# Fitting a helical minibinder to a receiver domain

A binding site that mixes exposed hydrocarbon with charged groups poses a chemical problem: a partner has to cover the greasy surface without stranding polar groups away from water. The target here, a response regulator receiver domain-containing protein from Aquimonas, presented such a site to a 64-residue minibinder. All structures and binding effects below were computed rather than measured, and they may be mistaken.

Target sequence: MSGDKGQGLRLLHVEDDPAIRAIARIALTQVGQFTLLSCASGAEALENAPGFDPHILLLDVMMPGMDGPTTLRGLAGRMPLEDRLVMFMTAKVQPSDIEAYRAEGAQGVIIKPFDAMRLYRTVLDEWEALRERRSRA

Starting binder: MARRRRRFRREFEDLSLDEVLLEWLKPLIKFAKDKGLDELFRELRRLERAVRRRKRRRMRRRRR

A model of the two together, with the target as the first chain:
Amino acid sequence: MSGDKGQGLRLLHVEDDPAIRAIARIALTQVGQFTLLSCASGAEALENAPGFDPHILLLDVMMPGMDGPTTLRGLAGRMPLEDRLVMFMTAKVQPSDIEAYRAEGAQGVIIKPFDAMRLYRTVLDEWEALRERRSRA
Amino acid sequence: MARRRRRFRREFEDLSLDEVLLEWLKPLIKFAKDKGLDELFRELRRLERAVRRRKRRRMRRRRR
Repeated sequence: MSGDKGQGLRLLHVEDDPAIRAIARIALTQVGQFTLLSCASGAEALENAPGFDPHILLLDVMMPGMDGPTTLRGLAGRMPLEDRLVMFMTAKVQPSDIEAYRAEGAQGVIIKPFDAMRLYRTVLDEWEALRERRSRA
Repeated sequence: MARRRRRFRREFEDLSLDEVLLEWLKPLIKFAKDKGLDELFRELRRLERAVRRRKRRRMRRRRR
């Protein structure tokens, strides 16, 4: 039951800060056992996400040039999103910001700073919740 | 200039971010050591040093 994590799940992570990106890679692969594609920009994600076919998209909100919501809208024009988990990652939020991100199509929000050892659990909990909602539809 | 409070926020956020990254690295370094993952341990130690250098550089640039 517990301990089966991330294997078989493809995760796209979009983050412009190279140190955050490197730490997240380790947290999501070595600790979380996801198959990971890391992109440094929204543009890179638009180019590479369809071929990677992610189950899960983690999009940093604040990025130079193309922000997270803009990236998500671009991805919606390139691939179906309804069966995929979309989460935004953001440095700070008010409760109303979280509602706005969900209205943009995100099923969840990860507030930074996050615990690198817990990140994968947060993602999996949301993935399992999405699957449960889909099985009831 | 379209830099209302960006100067204050950027300085505060940049310092806070590097400190947070160092806190994130501690449990990852312990994880790599506990699992005997030598290559990962070395990678994490290099990343730790890079973040510390970035933090020092940003503090020197501000001179405060």

In the starting model, the binder's first helix laid L17, L21, W24, L25 and L28 along the target's helical residues I20, I23 and I26. Binder V20, W24, P27, L28 and F31 reached the target loop running from P113 to M117. From the second helix, L40, L44 and L47 added nonpolar contacts, while E43 and R54 formed salt bridges with target R25 and D17, respectively.

Each variant was compared with the parent sequence, meaning the best design up to that point. Edit positions always refer to the binder.

## The target helix and its charged edge

The first variant, L to A at position 21 with L to Y at position 44, was a far poorer predicted binder. In the parent, L21 lay against target I20 and I23, and L44 against target I26. The variant could not be placed with confidence. Alanine may have left a hollow, or tyrosine may have crowded the helices.

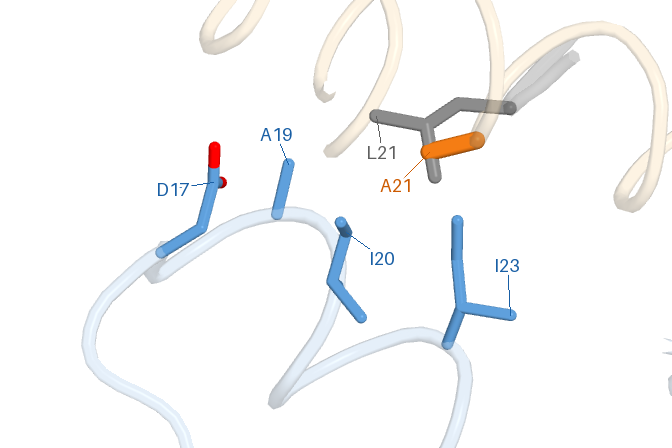
L to A at position 21 near target A19, I20 and I23, with the old side chain gray, the new one orange and target residues blue, as in all close-ups. Here and below, any dashes link polar atoms that lie close in one sampled model; the discussion ignores those that don't recur across predictions.

On its own, E to D at position 43 reduced predicted binding. Glutamate had formed a salt bridge with target R25, whereas aspartate made no lasting contact. Elsewhere, binder L21 gained target A19 and binder L47 lost target A22. Aspartate has the same charge but is one methylene shorter, so the likely problem was reach.

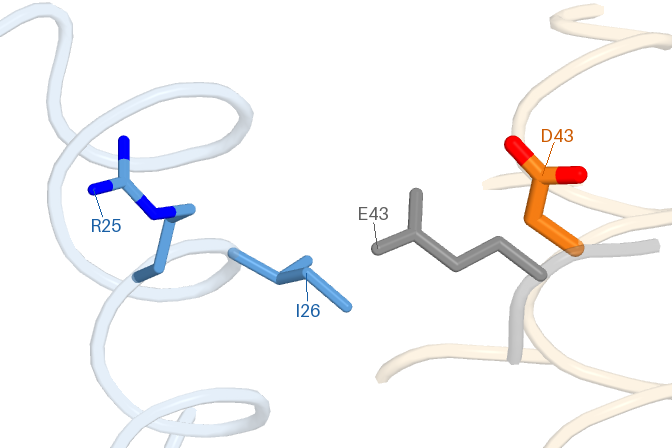
E to D at position 43, with target R25 and I26.

Combining L to H at position 17, L to Q at position 21, F to N at position 31 and E to D at position 43 gave a large predicted loss. The leucines had covered target I20 and I23, and F31 had rested on target Q30, V31 and M117. No reliable pose emerged. Polar replacements probably made poor partners for this largely hydrocarbon surface, on top of the shortened acid.

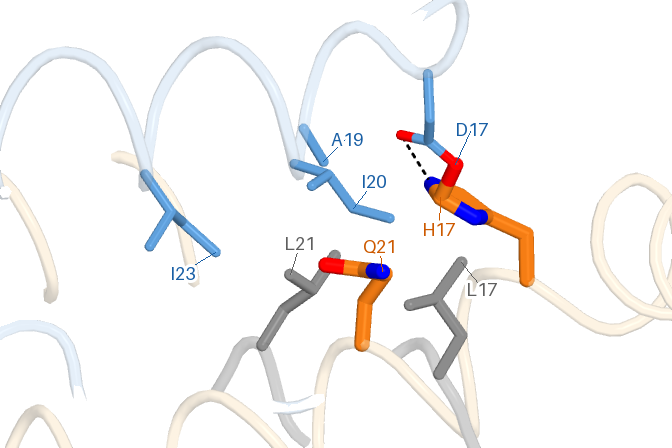
L to Q at position 21 and L to H at position 17, near target I20 and I23.

The next variant carried L to V at position 25, L to M at position 28, E to Q at position 43 and L to Y at position 47, and was predicted to be severely damaging. The parent's leucines had together covered target A19, A22, I23, I26 and A116. These edits reshaped that layer and removed the charge facing target R25, but the resulting pose was too uncertain to single out a cause.

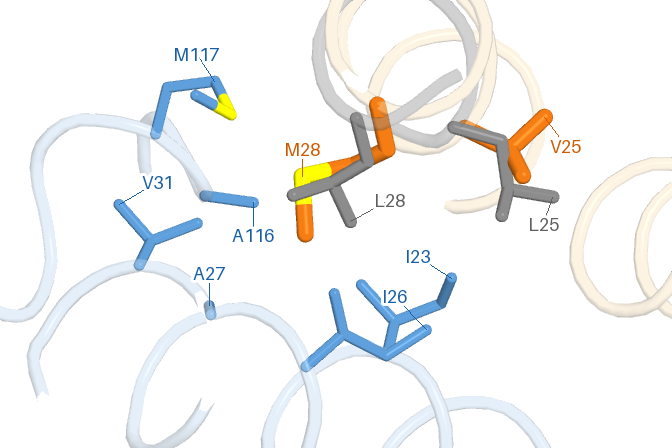
L to M at position 28 and L to V at position 25, near target I23, I26 and A116.

Predicted binding also fell sharply with L to K at position 25 and L to Y at position 37. L25 had sat on target I23, while L37, in the binder's loop, only grazed target Q30. The variant had no dependable pose. A charge beside an isoleucine could be costly to bury, although the loop tyrosine may have contributed too.

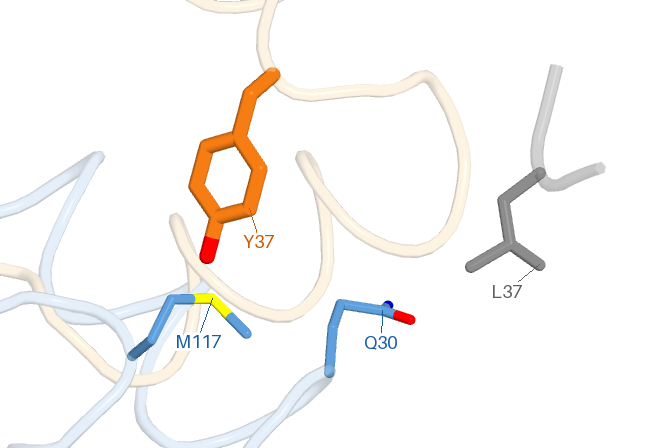
L to Y at position 37 near target Q30 and M117, with the variant laid onto the earlier design's pose.

L to I at both positions 15 and 47 was predicted to be advantageous, and this variant became the parent sequence. Neither residue at position 15 touched the target consistently. I47 kept the leucine's contacts with target A22 and I23 but gave up A19. Isoleucine branches closer to the backbone and may have fitted differently, but the contacts did not explain the gain.

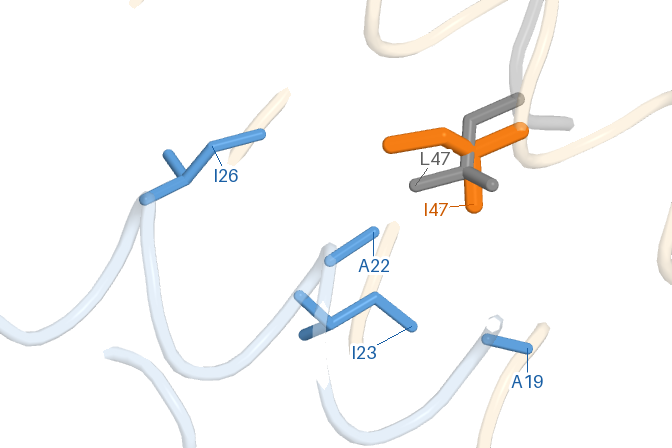
L to I at position 47, with target A19, A22 and I23.

A large predicted loss followed V to I at position 20, E to D at position 43, L to F at position 44 and I to G at position 47. In this parent, V20 met target P113, L44 met target I26, and E43 only brushed I26. The variant's placement was uncertain. Glycine removed the side chain covering target A22 and I23 and tends to destabilize helices, making it one plausible cause.

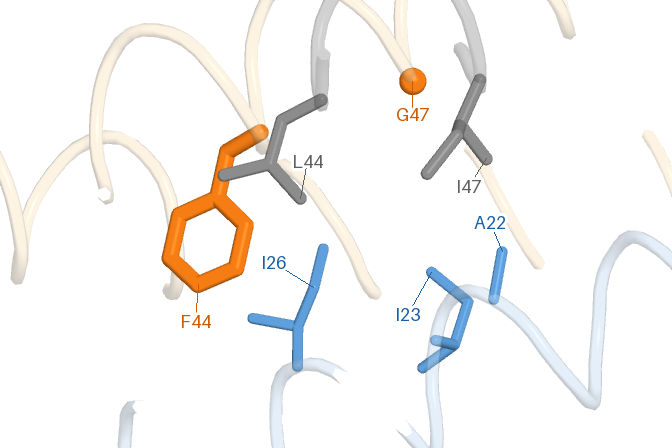
L to F at position 44 and I to G at position 47, near target A22, I23 and I26.

## Around the target's P113 to M117 loop

With L to A at position 17, F to Y at position 31, L to I at position 40 and L to P at position 44, predicted binding was greatly reduced. The original residues had covered target I20, I26, Q30, V31 and M117, and no convincing pose remained. Proline lacks the backbone NH that a helix uses for hydrogen bonding, so it may have distorted the second helix. The effect of tyrosine's added hydroxyl could not be separated out.

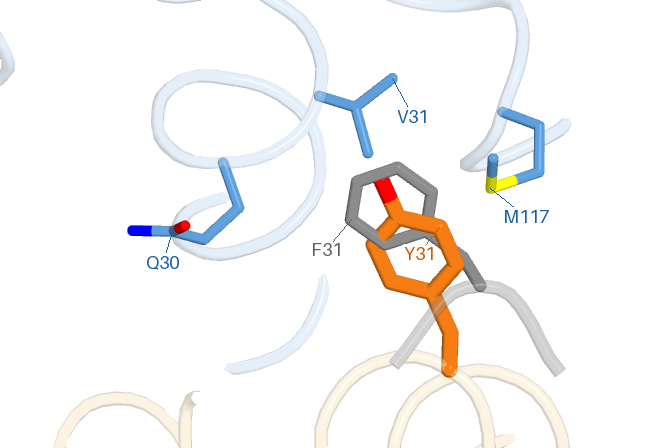
F to Y at position 31, with target Q30, V31 and M117.

S to A at position 16 together with P to D at position 27 produced a better predicted binder, which became the new parent. Position 16 had no steady target contact before or after. D27 kept the proline's contact with target M117 but brought its negative charge close to target D115, normally an unfavorable arrangement. The explanation may lie within the binder, since alanine favors helices and removing proline restores a backbone hydrogen bond donor.

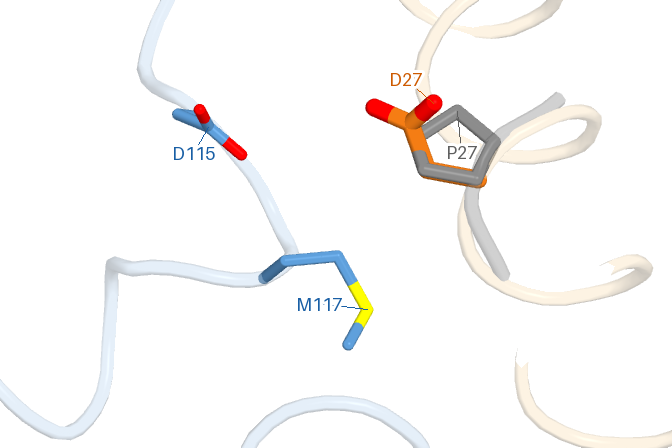
P to D at position 27, with target D115 and M117.

The pairing of L to E at position 28 and F to I at position 31 was predicted to be highly damaging. L28 had lain against target I26, A116 and M117. Glutamate kept only A116, hydrogen bonding to its backbone, and came near the like charge of target D115. I31 lost the ring's contacts with target Q30, V31 and M117. The pose shifted, moving binder D27 away from D115 and separating binder L40 and E43 from target Q30 and R25. A new hydrogen bond apparently could not repay so much lost packing.

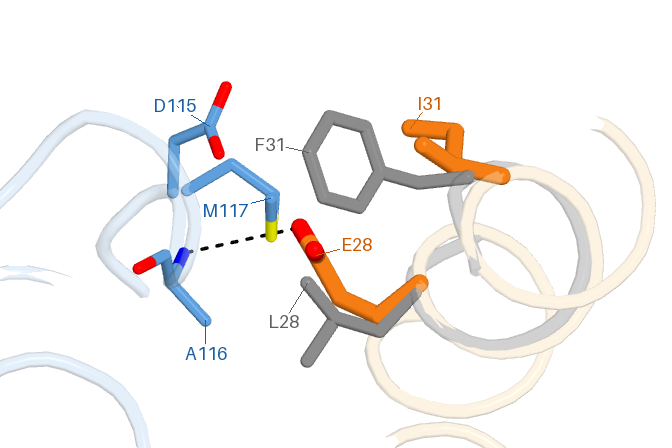
L to E at position 28 and F to I at position 31 near target D115, A116 and M117, with the old binder laid onto the new pose.

Predicted binding improved with V to T at position 20, L to I at position 44, R to K at position 45 and R to L at position 62, and all four edits were carried forward. Threonine, shaped like valine but bearing a hydroxyl, still rested on target P113. I44 touched target I26 more lightly than leucine had, and positions 45 and 62 made no regular target contact. Nothing in these contacts accounted for the gain or favored one edit.

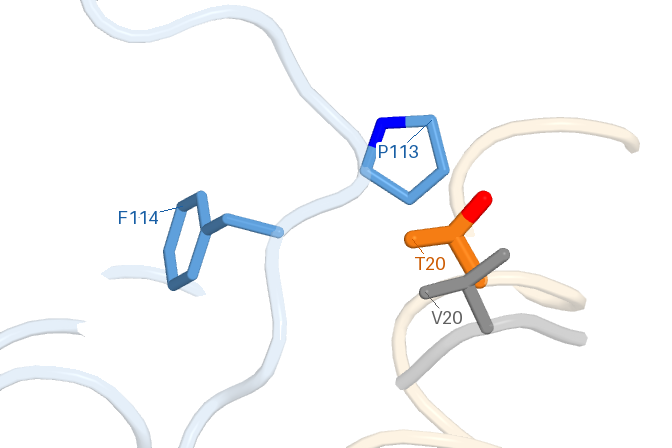
V to T at position 20, with target P113 and F114.

## The surface formed by target I20 and I23

A much poorer predicted binder came from L to E at position 17, L to Y at position 21, E to D at position 43 and I to L at position 44. E17 lost the contact with target I20, and Y21 kept I20 but lost target A19 and I23. D43 again failed to reach target R25, and binder F31 left target Q30. L44 regained its packing on target I26, evidently too little to compensate.

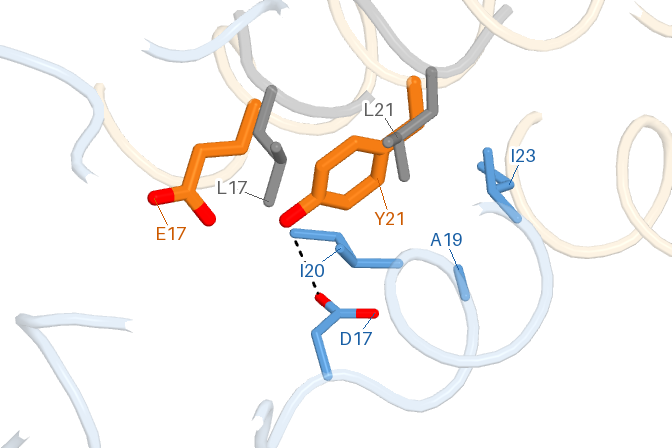
L to Y at position 21 and L to E at position 17, near target A19, I20 and I23.

L to R at position 21 with R to Q at position 54 brought a large predicted loss. R21 still lay along target I20 and I23 and formed a salt bridge with target D17, while Q54 gave up the parent's bridge to that same residue. Contact with target A19 disappeared, as did the packing of binder L17 on I20. The salt bridge had in effect been relocated, perhaps at the price of disturbing the nonpolar layer.

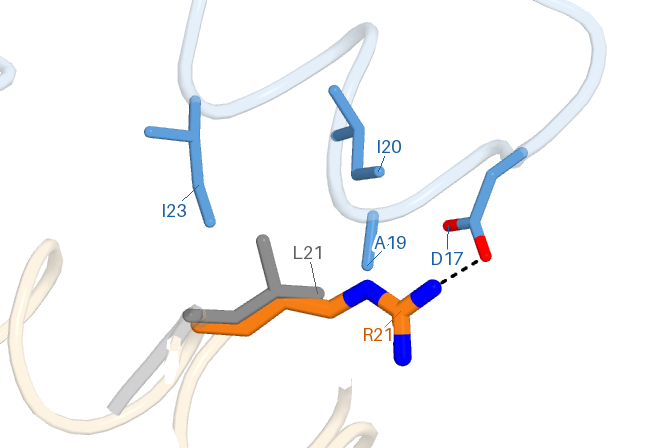
L to R at position 21, with target D17, I20 and I23.

Together, L to Y at position 28, F to A at position 31, I to T at position 47 and R to Q at position 54 strongly reduced predicted binding. In the parent these positions ran the length of the site, from target V31 and M117 past I26 and I23 to D17. No trustworthy pose was found. Lost hydrocarbon, a lost charge and added bulk at position 28 could each have played a part.

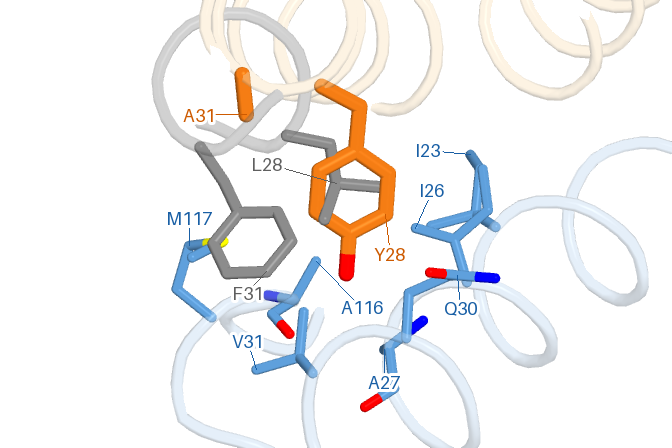
L to Y at position 28 and F to A at position 31, near target I26, V31, A116 and M117.

The variant with L to F at position 21, L to Y at position 25, I to L at position 47 and V to I at position 51 was predicted to be very damaging. F21 left target A19 and extended to P113 and F114, and I51 settled more fully on A19. Binder L17 moved from target I20 to K112 and P113. However, binder Y25, L47 and W24 all lacked the parent's contacts with target I23, and W24 lost its hydrogen bond to the backbone of target F114. The larger rings may have displaced their neighbors.

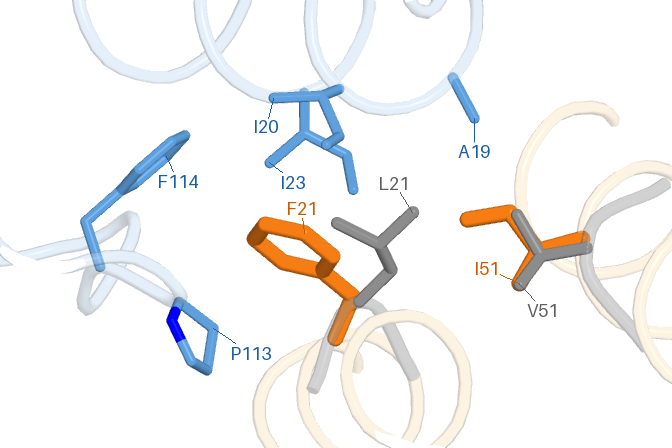
L to F at position 21 and V to I at position 51, near target A19, I20, I23, P113 and F114.

R to E at position 10 with L to T at position 25 was predicted to be tolerated, leaving the design about level with the parent sequence, which was retained. Position 10 had no stable target contact with either charge. Threonine still packed on target I23, suggesting that a smaller, partly polar side chain could serve here.

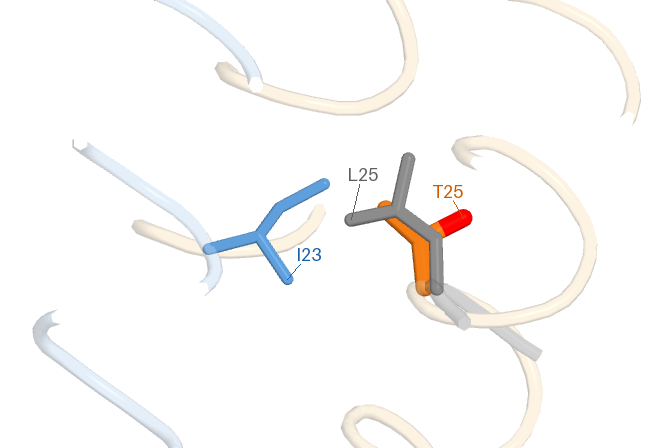
L to T at position 25, with target I23.

## The backbone of target F114 and its neighbors

The single edit W to Q at position 24 gave a predicted gain and entered the parent sequence. Tryptophan had packed on target I23, P113, F114 and A116 and hydrogen bonded to the F114 backbone. Glutamine kept only the hydrogen bond. Like the indole NH, its amide can donate to a backbone carbonyl, so the polar contact may have been what mattered, with the smaller side chain letting the helix settle more comfortably.

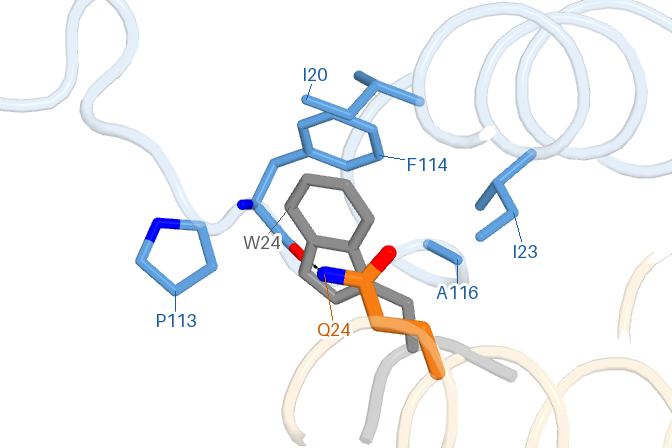
W to Q at position 24, with target I23, P113, F114 and A116.

L to T at position 17 with Q to W at position 24 was a predicted loss. T17 only skimmed target I20, where leucine had packed. W24 kept the backbone hydrogen bond and added contacts from target P113 through A116, while binder R9 came near the like charge of target K92. Undoing the glutamine edit probably explained some of the decline, and thinner cover on I20 may have added to it.

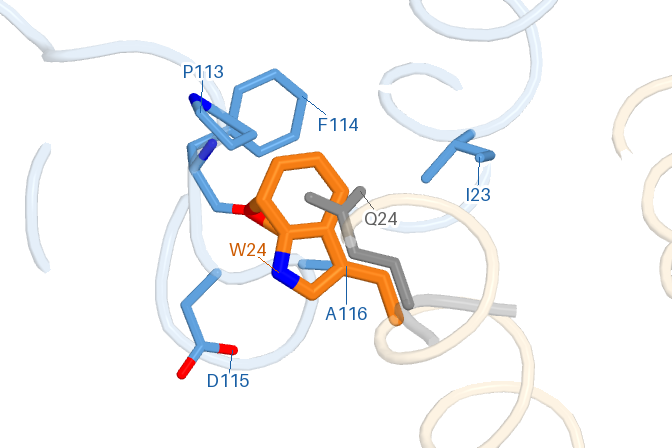
Q to W at position 24, with target P113, F114, D115 and A116.

Predicted binding was likewise reduced by L to A at position 21 with Q to W at position 24. Alanine lost target A19 and made only faint contact with I20 and I23. Tryptophan spread across target I20, I23, P113, F114 and A116 and kept the hydrogen bond, yet the pair still fell short of leucine and glutamine. Again, a wider set of contacts at position 24 did not make a better design.

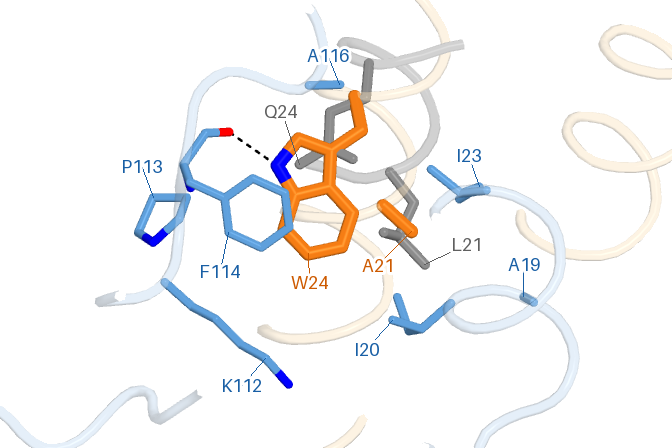
Q to W at position 24 and L to A at position 21, near target I20, I23, P113 and F114.

## The whole interface

The best design was the variant that introduced Q24. It also carried I15, A16, T20, D27, I44, K45, I47 and L62 from earlier gains. It was a far better predicted binder than the start, with a confidently modelled interface.

Final binder: MARRRRRFRREFEDIALDETLLEQLKDLIKFAKDKGLDELFREIKRIERAVRRRKRRRMRRLRR

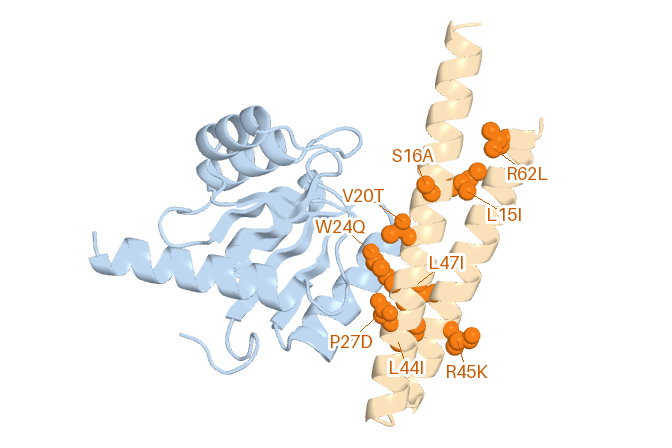
The final complex, with the target pale blue, the binder pale orange and side chains that differ from the start shown as orange spheres.

The predictions favor a continuous nonpolar layer of moderately sized side chains over the target helix. Binder L17 covered target I20, L21 spanned A19, I20 and I23, and L25 met I23, where threonine also appeared acceptable. L28 and L40 covered I26, I47 rested on A22, and the F31 ring reached Q30, V31 and M117. Every variant that changed position 21 fared worse, although none changed it alone.

At the edges, the predictions favor polar groups with the right reach: glutamine at binder position 24 for the backbone of target F114, glutamate at 43 for target R25, and arginine at 54 for target D17. The first two preferences rest on single edits, while the third comes only from combinations. A small side chain such as threonine at position 20 suited target P113, and aspartate at 27 was accommodated despite nearby target D115.

The predictions argue against shortening the acid at position 43 or restoring tryptophan at 24. With less certainty, because the edits came in groups, they also discourage charges or new aromatic rings within the aliphatic layer, smaller replacements for L21 or F31, and glycine or proline along the contact face of the second helix.